Biochemist: What surface of the target does the binder cover?

Structural biologist: The target is a bacterial RNA-binding S4 domain-containing protein. The site takes in a strand and loop near its N terminus, the helical region that follows, and a basic loop farther along. The structures and outcomes here are all computed, so effects on binding are informed guesses rather than measurements.

Biochemist: The target's sequence is MTELKEIFINTETINLDQFLKWSGIFSTGGEAKIAITEGNVKVNGEIETKRSRKLKVSDMVEVNGNRLLVNRR

The starting design, an 83-residue minibinder, is SEEEREEARMARFLANSAADYAEEPEDAEHMRDSFESLSPRQRIIYWEVVRDHLRRHGLDRRPEFGRALREMEAIVRAIEAAQ

Here is the predicted structure of the unmutated complex.
Amino acid sequence: MTELKEIFINTETINLDQFLKWSGIFSTGGEAKIAITEGNVKVNGEIETKRSRKLKVSDMVEVNGNRLLVNRR
Amino acid sequence: SEEEREEARMARFLANSAADYAEEPEDAEHMRDSFESLSPRQRIIYWEVVRDHLRRHGLDRRPEFGRALREMEAIVRAIEAAQ
Repeated sequence: MTELKEIFINTETINLDQFLKWSGIFSTGGEAKIAITEGNVKVNGEIETKRSRKLKVSDMVEVNGNRLLVNRR
Repeated sequence: SEEEREEARMARFLANSAADYAEEPEDAEHMRDSFESLSPRQRIIYWEVVRDHLRRHGLDRRPEFGRALREMEAIVRAIEAAQ
């Protein structure tokens, strides 16, 4: 069960852990760090465990039944 | 402008987020990576916020965070000199 959300950034890239905090999916950044390092986050359909993975417009992040589309404006 | 204010707000958010997590040596590396993803203007804001937070909590004295701060400062100074 997935819910699609558009998350707007104003930088060319954003690190995955910061994106998840920016999106509001996690209340604390500790939750984001753990989710990433434990393999619970996918970027463009593949598990990503690096907190510093750079995301750009059109990347899709999946976590906790949410699909987060990186967008601008 | 509104766009400049939005860029500043995002830079401050990212800096505060990074500083609140500053605990382990790895966090200094992630802080550096976050900084590098920013525009020149955002880098200045990010560095100032992180610097102030780390100094307030004494974390700037830890080798890994002190090094990250000095590296970021060097980049910010170069940006300012180019203006």

Each step makes a swap in the template, the best design so far. What about leucine in place of the binder's Asp33, in helix 2?

Structural biologist: The starting design cannot be placed reliably on the target, so Asp33 has no known partners. The variant is predicted to bind about as well. Leucine only grazes the target's Asn15 and Ser52, and is not kept.

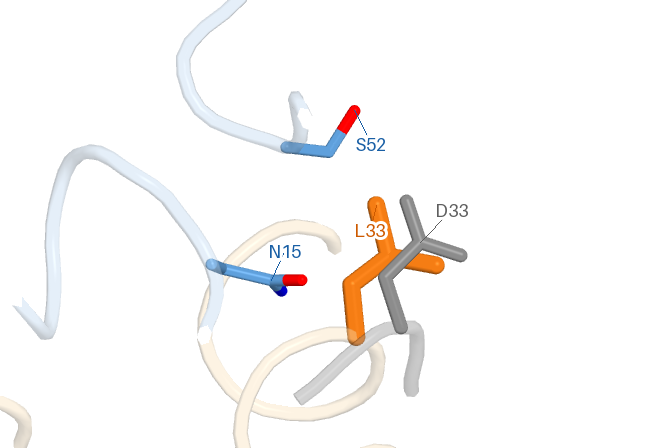
Leucine in place of Asp33 near the target's Asn15 and Ser52, with the old side chain gray, the new one orange and target residues blue. Each close-up shows one of several predicted models, with close polar atoms joined by dashes; the text counts only contacts that most of the models share.

Biochemist: And valine in place of Ser34, next door?

Structural biologist: Serine's contacts are equally uncertain. This design is predicted to bind more weakly and is dropped. It still has no dependable placement, so contacts cannot explain why.

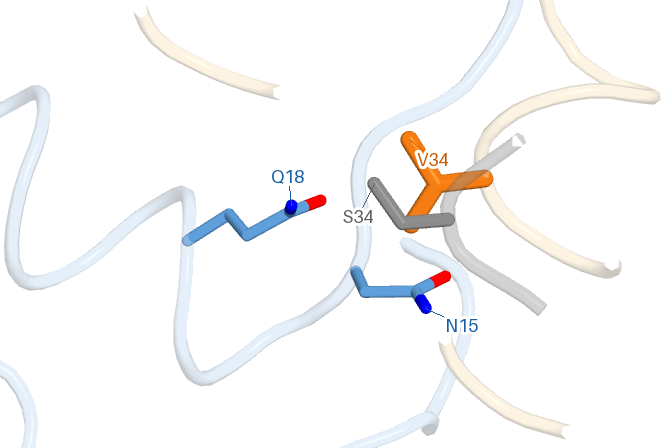
Valine in place of Ser34, with the target's Asn15 and Gln18.

Biochemist: Arginine in place of Ser37, farther along that helix?

Structural biologist: Again, the serine has no assignable partner. The result is a poorer predicted binder, also without a settled position, so the cause is unclear and serine stays.

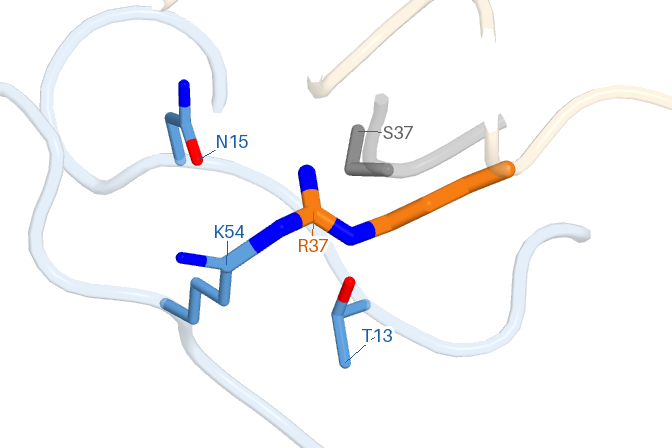
Arginine in place of Ser37, with the target's Thr13, Asn15 and Lys54.

Biochemist: What about alanine in place of Tyr21, in helix 1?

Structural biologist: What the ring touches is unknown at this stage. Without it, the design is predicted to bind much the same. Alanine just brushes the target's Arg51, and the template stands.

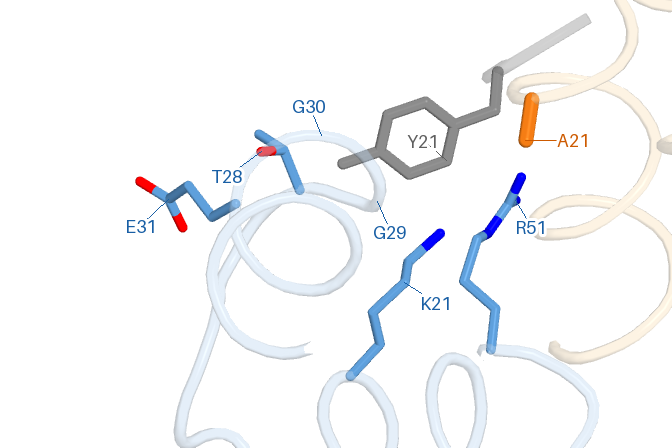
Alanine in place of Tyr21, with target residues including Lys21, Gly29 and Arg51.

Biochemist: Methionine in place of Leu38, in the loop after helix 2?

Structural biologist: Leucine has no trustworthy contacts either. The variant is predicted to bind better and becomes the template. Methionine lightly touches the target's Thr11. Its longer, flexible side chain may help the binder settle, though so faint a contact explains little.

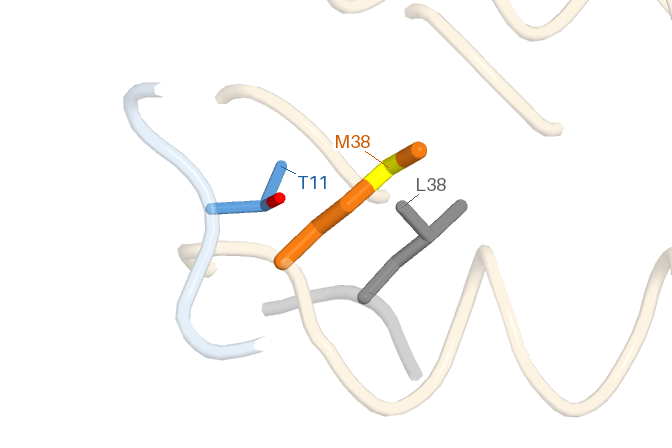
Methionine in place of Leu38, with the target's Thr11.

Biochemist: How about glutamine in place of Ser34?

Structural biologist: In this template, serine hydrogen-bonds to the target's Gln18. With glutamine, the design is predicted to bind far more tightly, and the swap is kept. Gln34 hydrogen-bonds to the target's backbone at Thr13 and Asn15 and lies against its Ile14. An amide can both donate and accept hydrogen bonds, which probably suits this exposed backbone. Elsewhere, the binder's Ser17 picks up Gln18 and Met38 settles against Thr11, while Tyr21 loses its contact with the target's Lys21 and its bond to the Gly29 backbone.

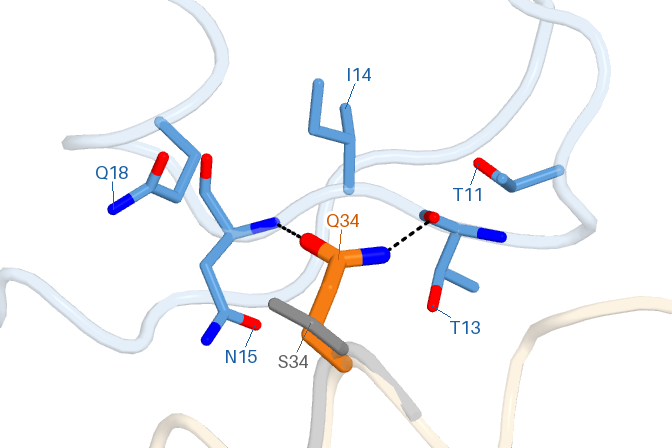
Glutamine in place of Ser34, with target residues including Thr13, Ile14 and Asn15.

Biochemist: And threonine in place of that Gln34?

Structural biologist: It replaces the side chain holding the target's Thr13 to Asn15 stretch. The design is predicted to bind far worse, so glutamine stays. Threonine bonds to Gln18, as serine does, and is presumably too short for glutamine's backbone bonds. The binder also loses Ser17's bond to Gln18, His30's backbone bond to Asn15 and Ser37's packing against Thr13.

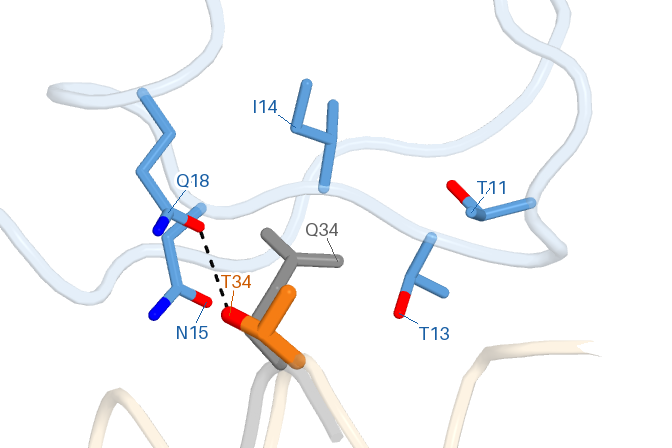
Threonine in place of Gln34, with target residues including Thr13, Asn15 and Gln18.

Biochemist: Tyrosine in place of Glu24, in the loop after helix 1?

Structural biologist: Glu24 forms a salt bridge with the target's Lys33. This step gives a poorer predicted binder and is discarded. Tyrosine merely skims the lysine, and the binder's Glu26 loses its bridge to the target's Arg51. The lost charge pairing is the likely cost.

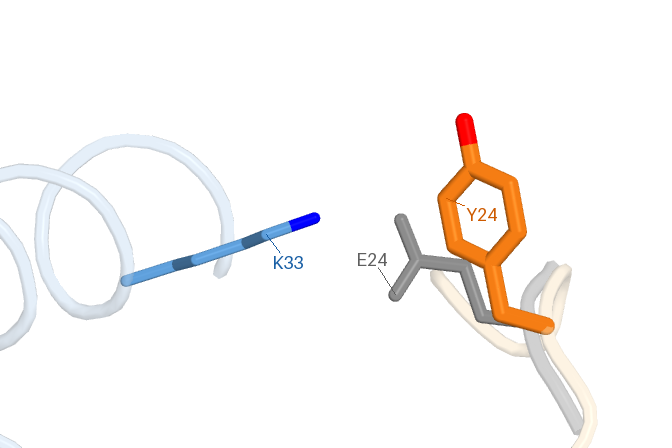
Tyrosine in place of Glu24, with the target's Lys33.

Biochemist: What happens with aspartate in place of Tyr21?

Structural biologist: The ring now rests against the target's Thr28 and Gly29. The aspartate version is a far better predicted binder and takes over as template. Asp21 makes a salt bridge with the target's Lys21 and a hydrogen bond to its Gln18. These apparently outweigh the nearby like charge of the target's Asp17. Alanine's neutral result hints that removing the ring is not enough, though that comes from a different template.

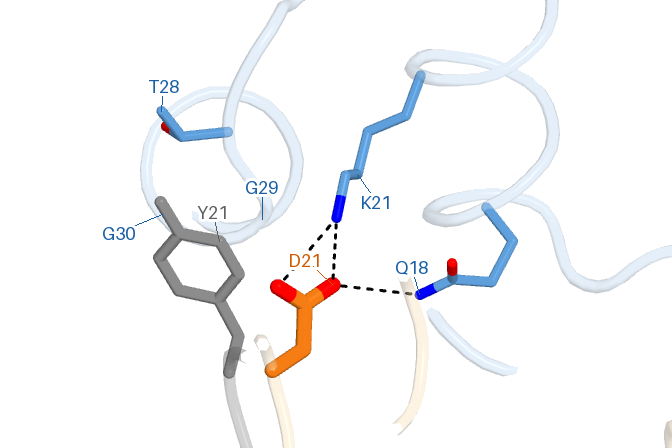
Aspartate in place of Tyr21, with target residues including Gln18, Lys21 and Gly29.

Biochemist: Histidine in place of Arg9, in helix 1?

Structural biologist: Arginine makes only glancing contact with the target's Trp22. The variant is predicted to bind about equally well. Histidine sits against the tryptophan, but the closer fit brings no evident benefit, and arginine remains.

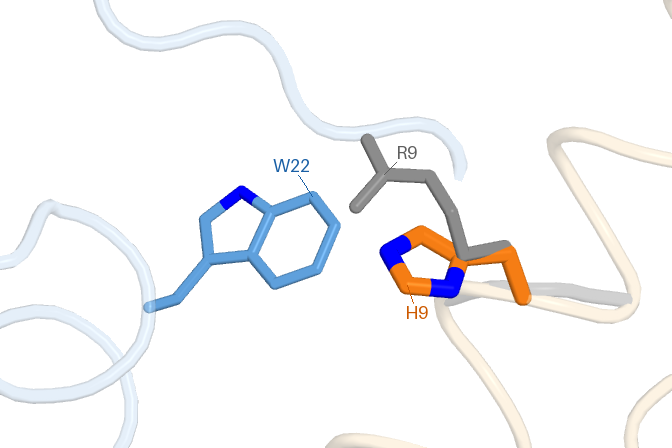
Histidine in place of Arg9, with the target's Trp22.

Biochemist: Asparagine in place of Gln34?

Structural biologist: Glutamine still has its bonds to the target's backbone and its contact with Ile14. With asparagine, the design is predicted to bind more weakly, and is set aside. The new residue only brushes the target's Asn15 and Gln18. It has the same amide on a chain one carbon shorter, so reach seems to matter.

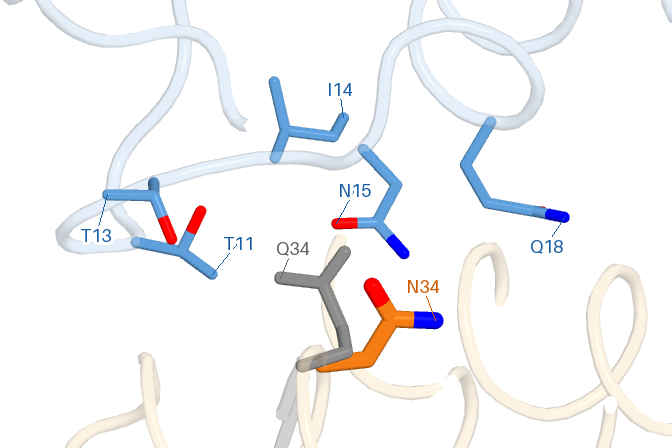
Asparagine in place of Gln34, with target residues including Thr13, Asn15 and Gln18.

Biochemist: Tyrosine in place of Leu14, in helix 1?

Structural biologist: Leucine nestles against the target's Ile14. The variant is predicted to bind far worse and is not retained. It can no longer be placed with confidence, perhaps because a bulky ring with a hydroxyl does not fit this hydrophobic spot.

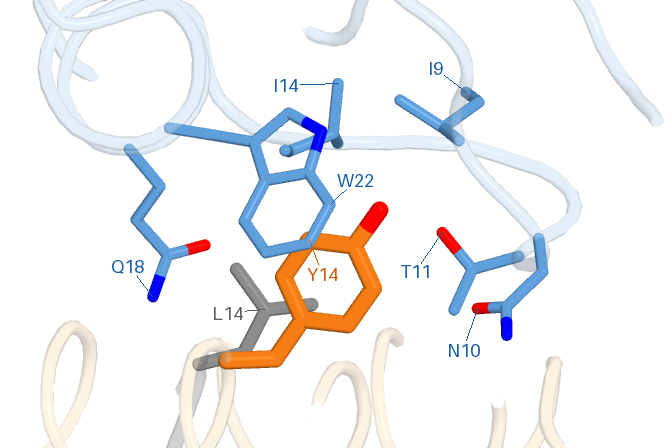
Tyrosine in place of Leu14, with target residues including Ile14, Gln18 and Trp22.

Biochemist: Glutamate in place of Gln42, in helix 3?

Structural biologist: Gln42 hydrogen-bonds to the target's Asn10. The swap yields a much poorer predicted binder, so glutamine stays. The placement again becomes unreliable. Glutamate has nearly the same shape, which suggests that the added charge or the lost hydrogen-bond donor is responsible.

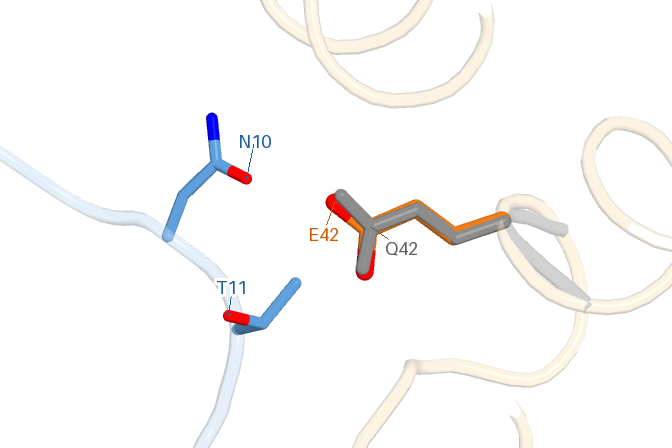
Glutamate in place of Gln42, laid onto the template's pose, with the target's Asn10 and Thr11.

Biochemist: Glycine in place of Asp21?

Structural biologist: Aspartate engages the target's Lys21 and Gln18, close to its Asp17. This design is predicted to bind much more weakly and is dropped. Glycine makes no lasting contact. Losing those polar interactions probably hurts, and glycine may also loosen the helix.

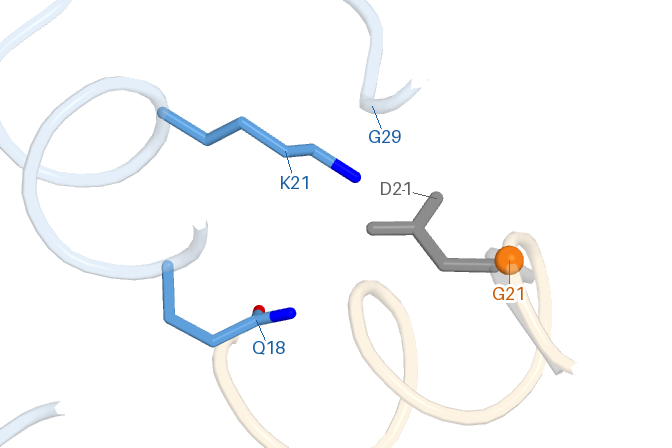
Glycine in place of Asp21, with the target's Gln18, Lys21 and Gly29.

Biochemist: Isoleucine in place of Phe13, in helix 1?

Structural biologist: The ring lies across the target's Lys21 and Trp22. The variant is predicted to bind far worse, so phenylalanine stays. Isoleucine keeps only the tryptophan. The binder's Ser17 now leans on Lys21, while Asp21 meets the target's Gly29 and loses its bond to Gln18. A broad, flat ring seems needed to cover both side chains and keep its neighbours aligned.

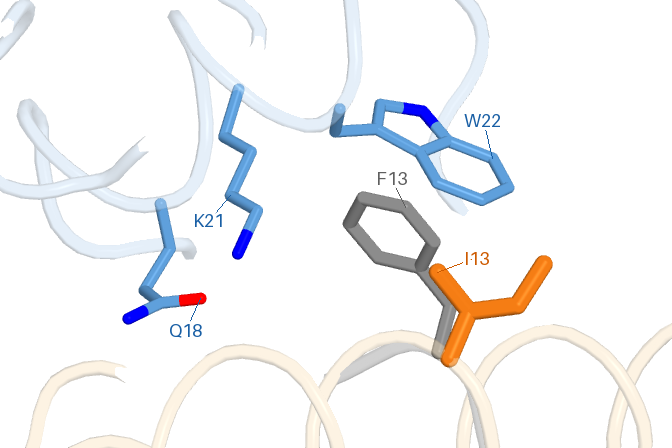
Isoleucine in place of Phe13, with the target's Gln18, Lys21 and Trp22.

Biochemist: Tyrosine in place of Trp47, in helix 3?

Structural biologist: Tryptophan has no persistent contact with the target. The design is predicted to bind about the same. Tyrosine makes none either, as fits a position outside the interface, and the template is unchanged.

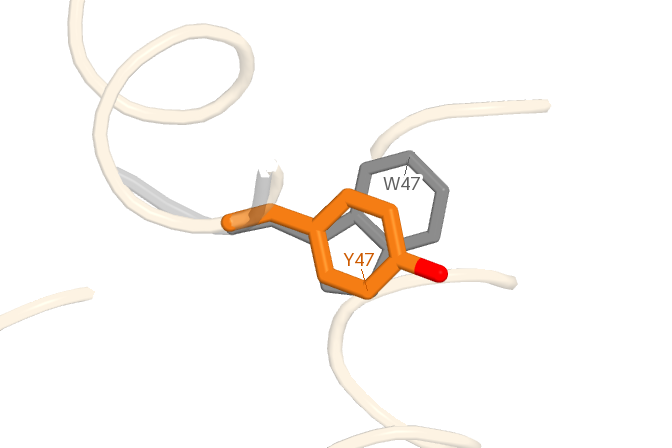
Tyrosine in place of Trp47, with no target residue near enough to draw.

Biochemist: Which design comes out best overall?

Structural biologist: The one carrying Met38, Gln34 and Asp21. It is predicted to bind far more tightly than the start, and its interface is modelled with confidence. Its sequence is SEEEREEARMARFLANSAADDAEEPEDAEHMRDQFESMSPRQRIIYWEVVRDHLRRHGLDRRPEFGRALREMEAIVRAIEAAQ

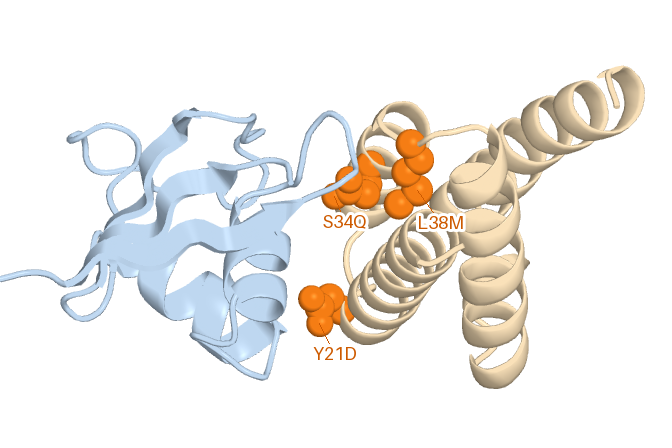
The whole final complex, with the target pale blue, the binder pale orange and side chains that differ from the start as orange spheres.

Biochemist: So what does this target want from a binder?

Structural biologist: The predictions favor a hydrophobic patch with well-placed polar groups around it. On the binder's helix 1, that means an aromatic ring at 13 over the target's Lys21 and Trp22, leucine at 14 against its Ile14, and aspartate at 21 for its Lys21 and Gln18. The binder's Met10 and Ser17 join that surface, though neither is varied here.

Farther along the binder, they favor glutamine at 34, long enough to bond to the target's backbone, methionine at 38 against Thr11, and a neutral amide at 42 for Asn10. Acidic side chains suit the target's basic residues: Glu26 and Asp27 pair with Arg51, and glutamate is preferred to tyrosine at 24, although its bridge to Lys33 is not among the final contacts.

The swaps to avoid are shorter or branched residues at 34, isoleucine at 13, a bulky ring at 14, glycine at 21, a negative charge at 42 and, less certainly, arginine at 37. Those tried at 9, 33 and 47 make little predicted difference.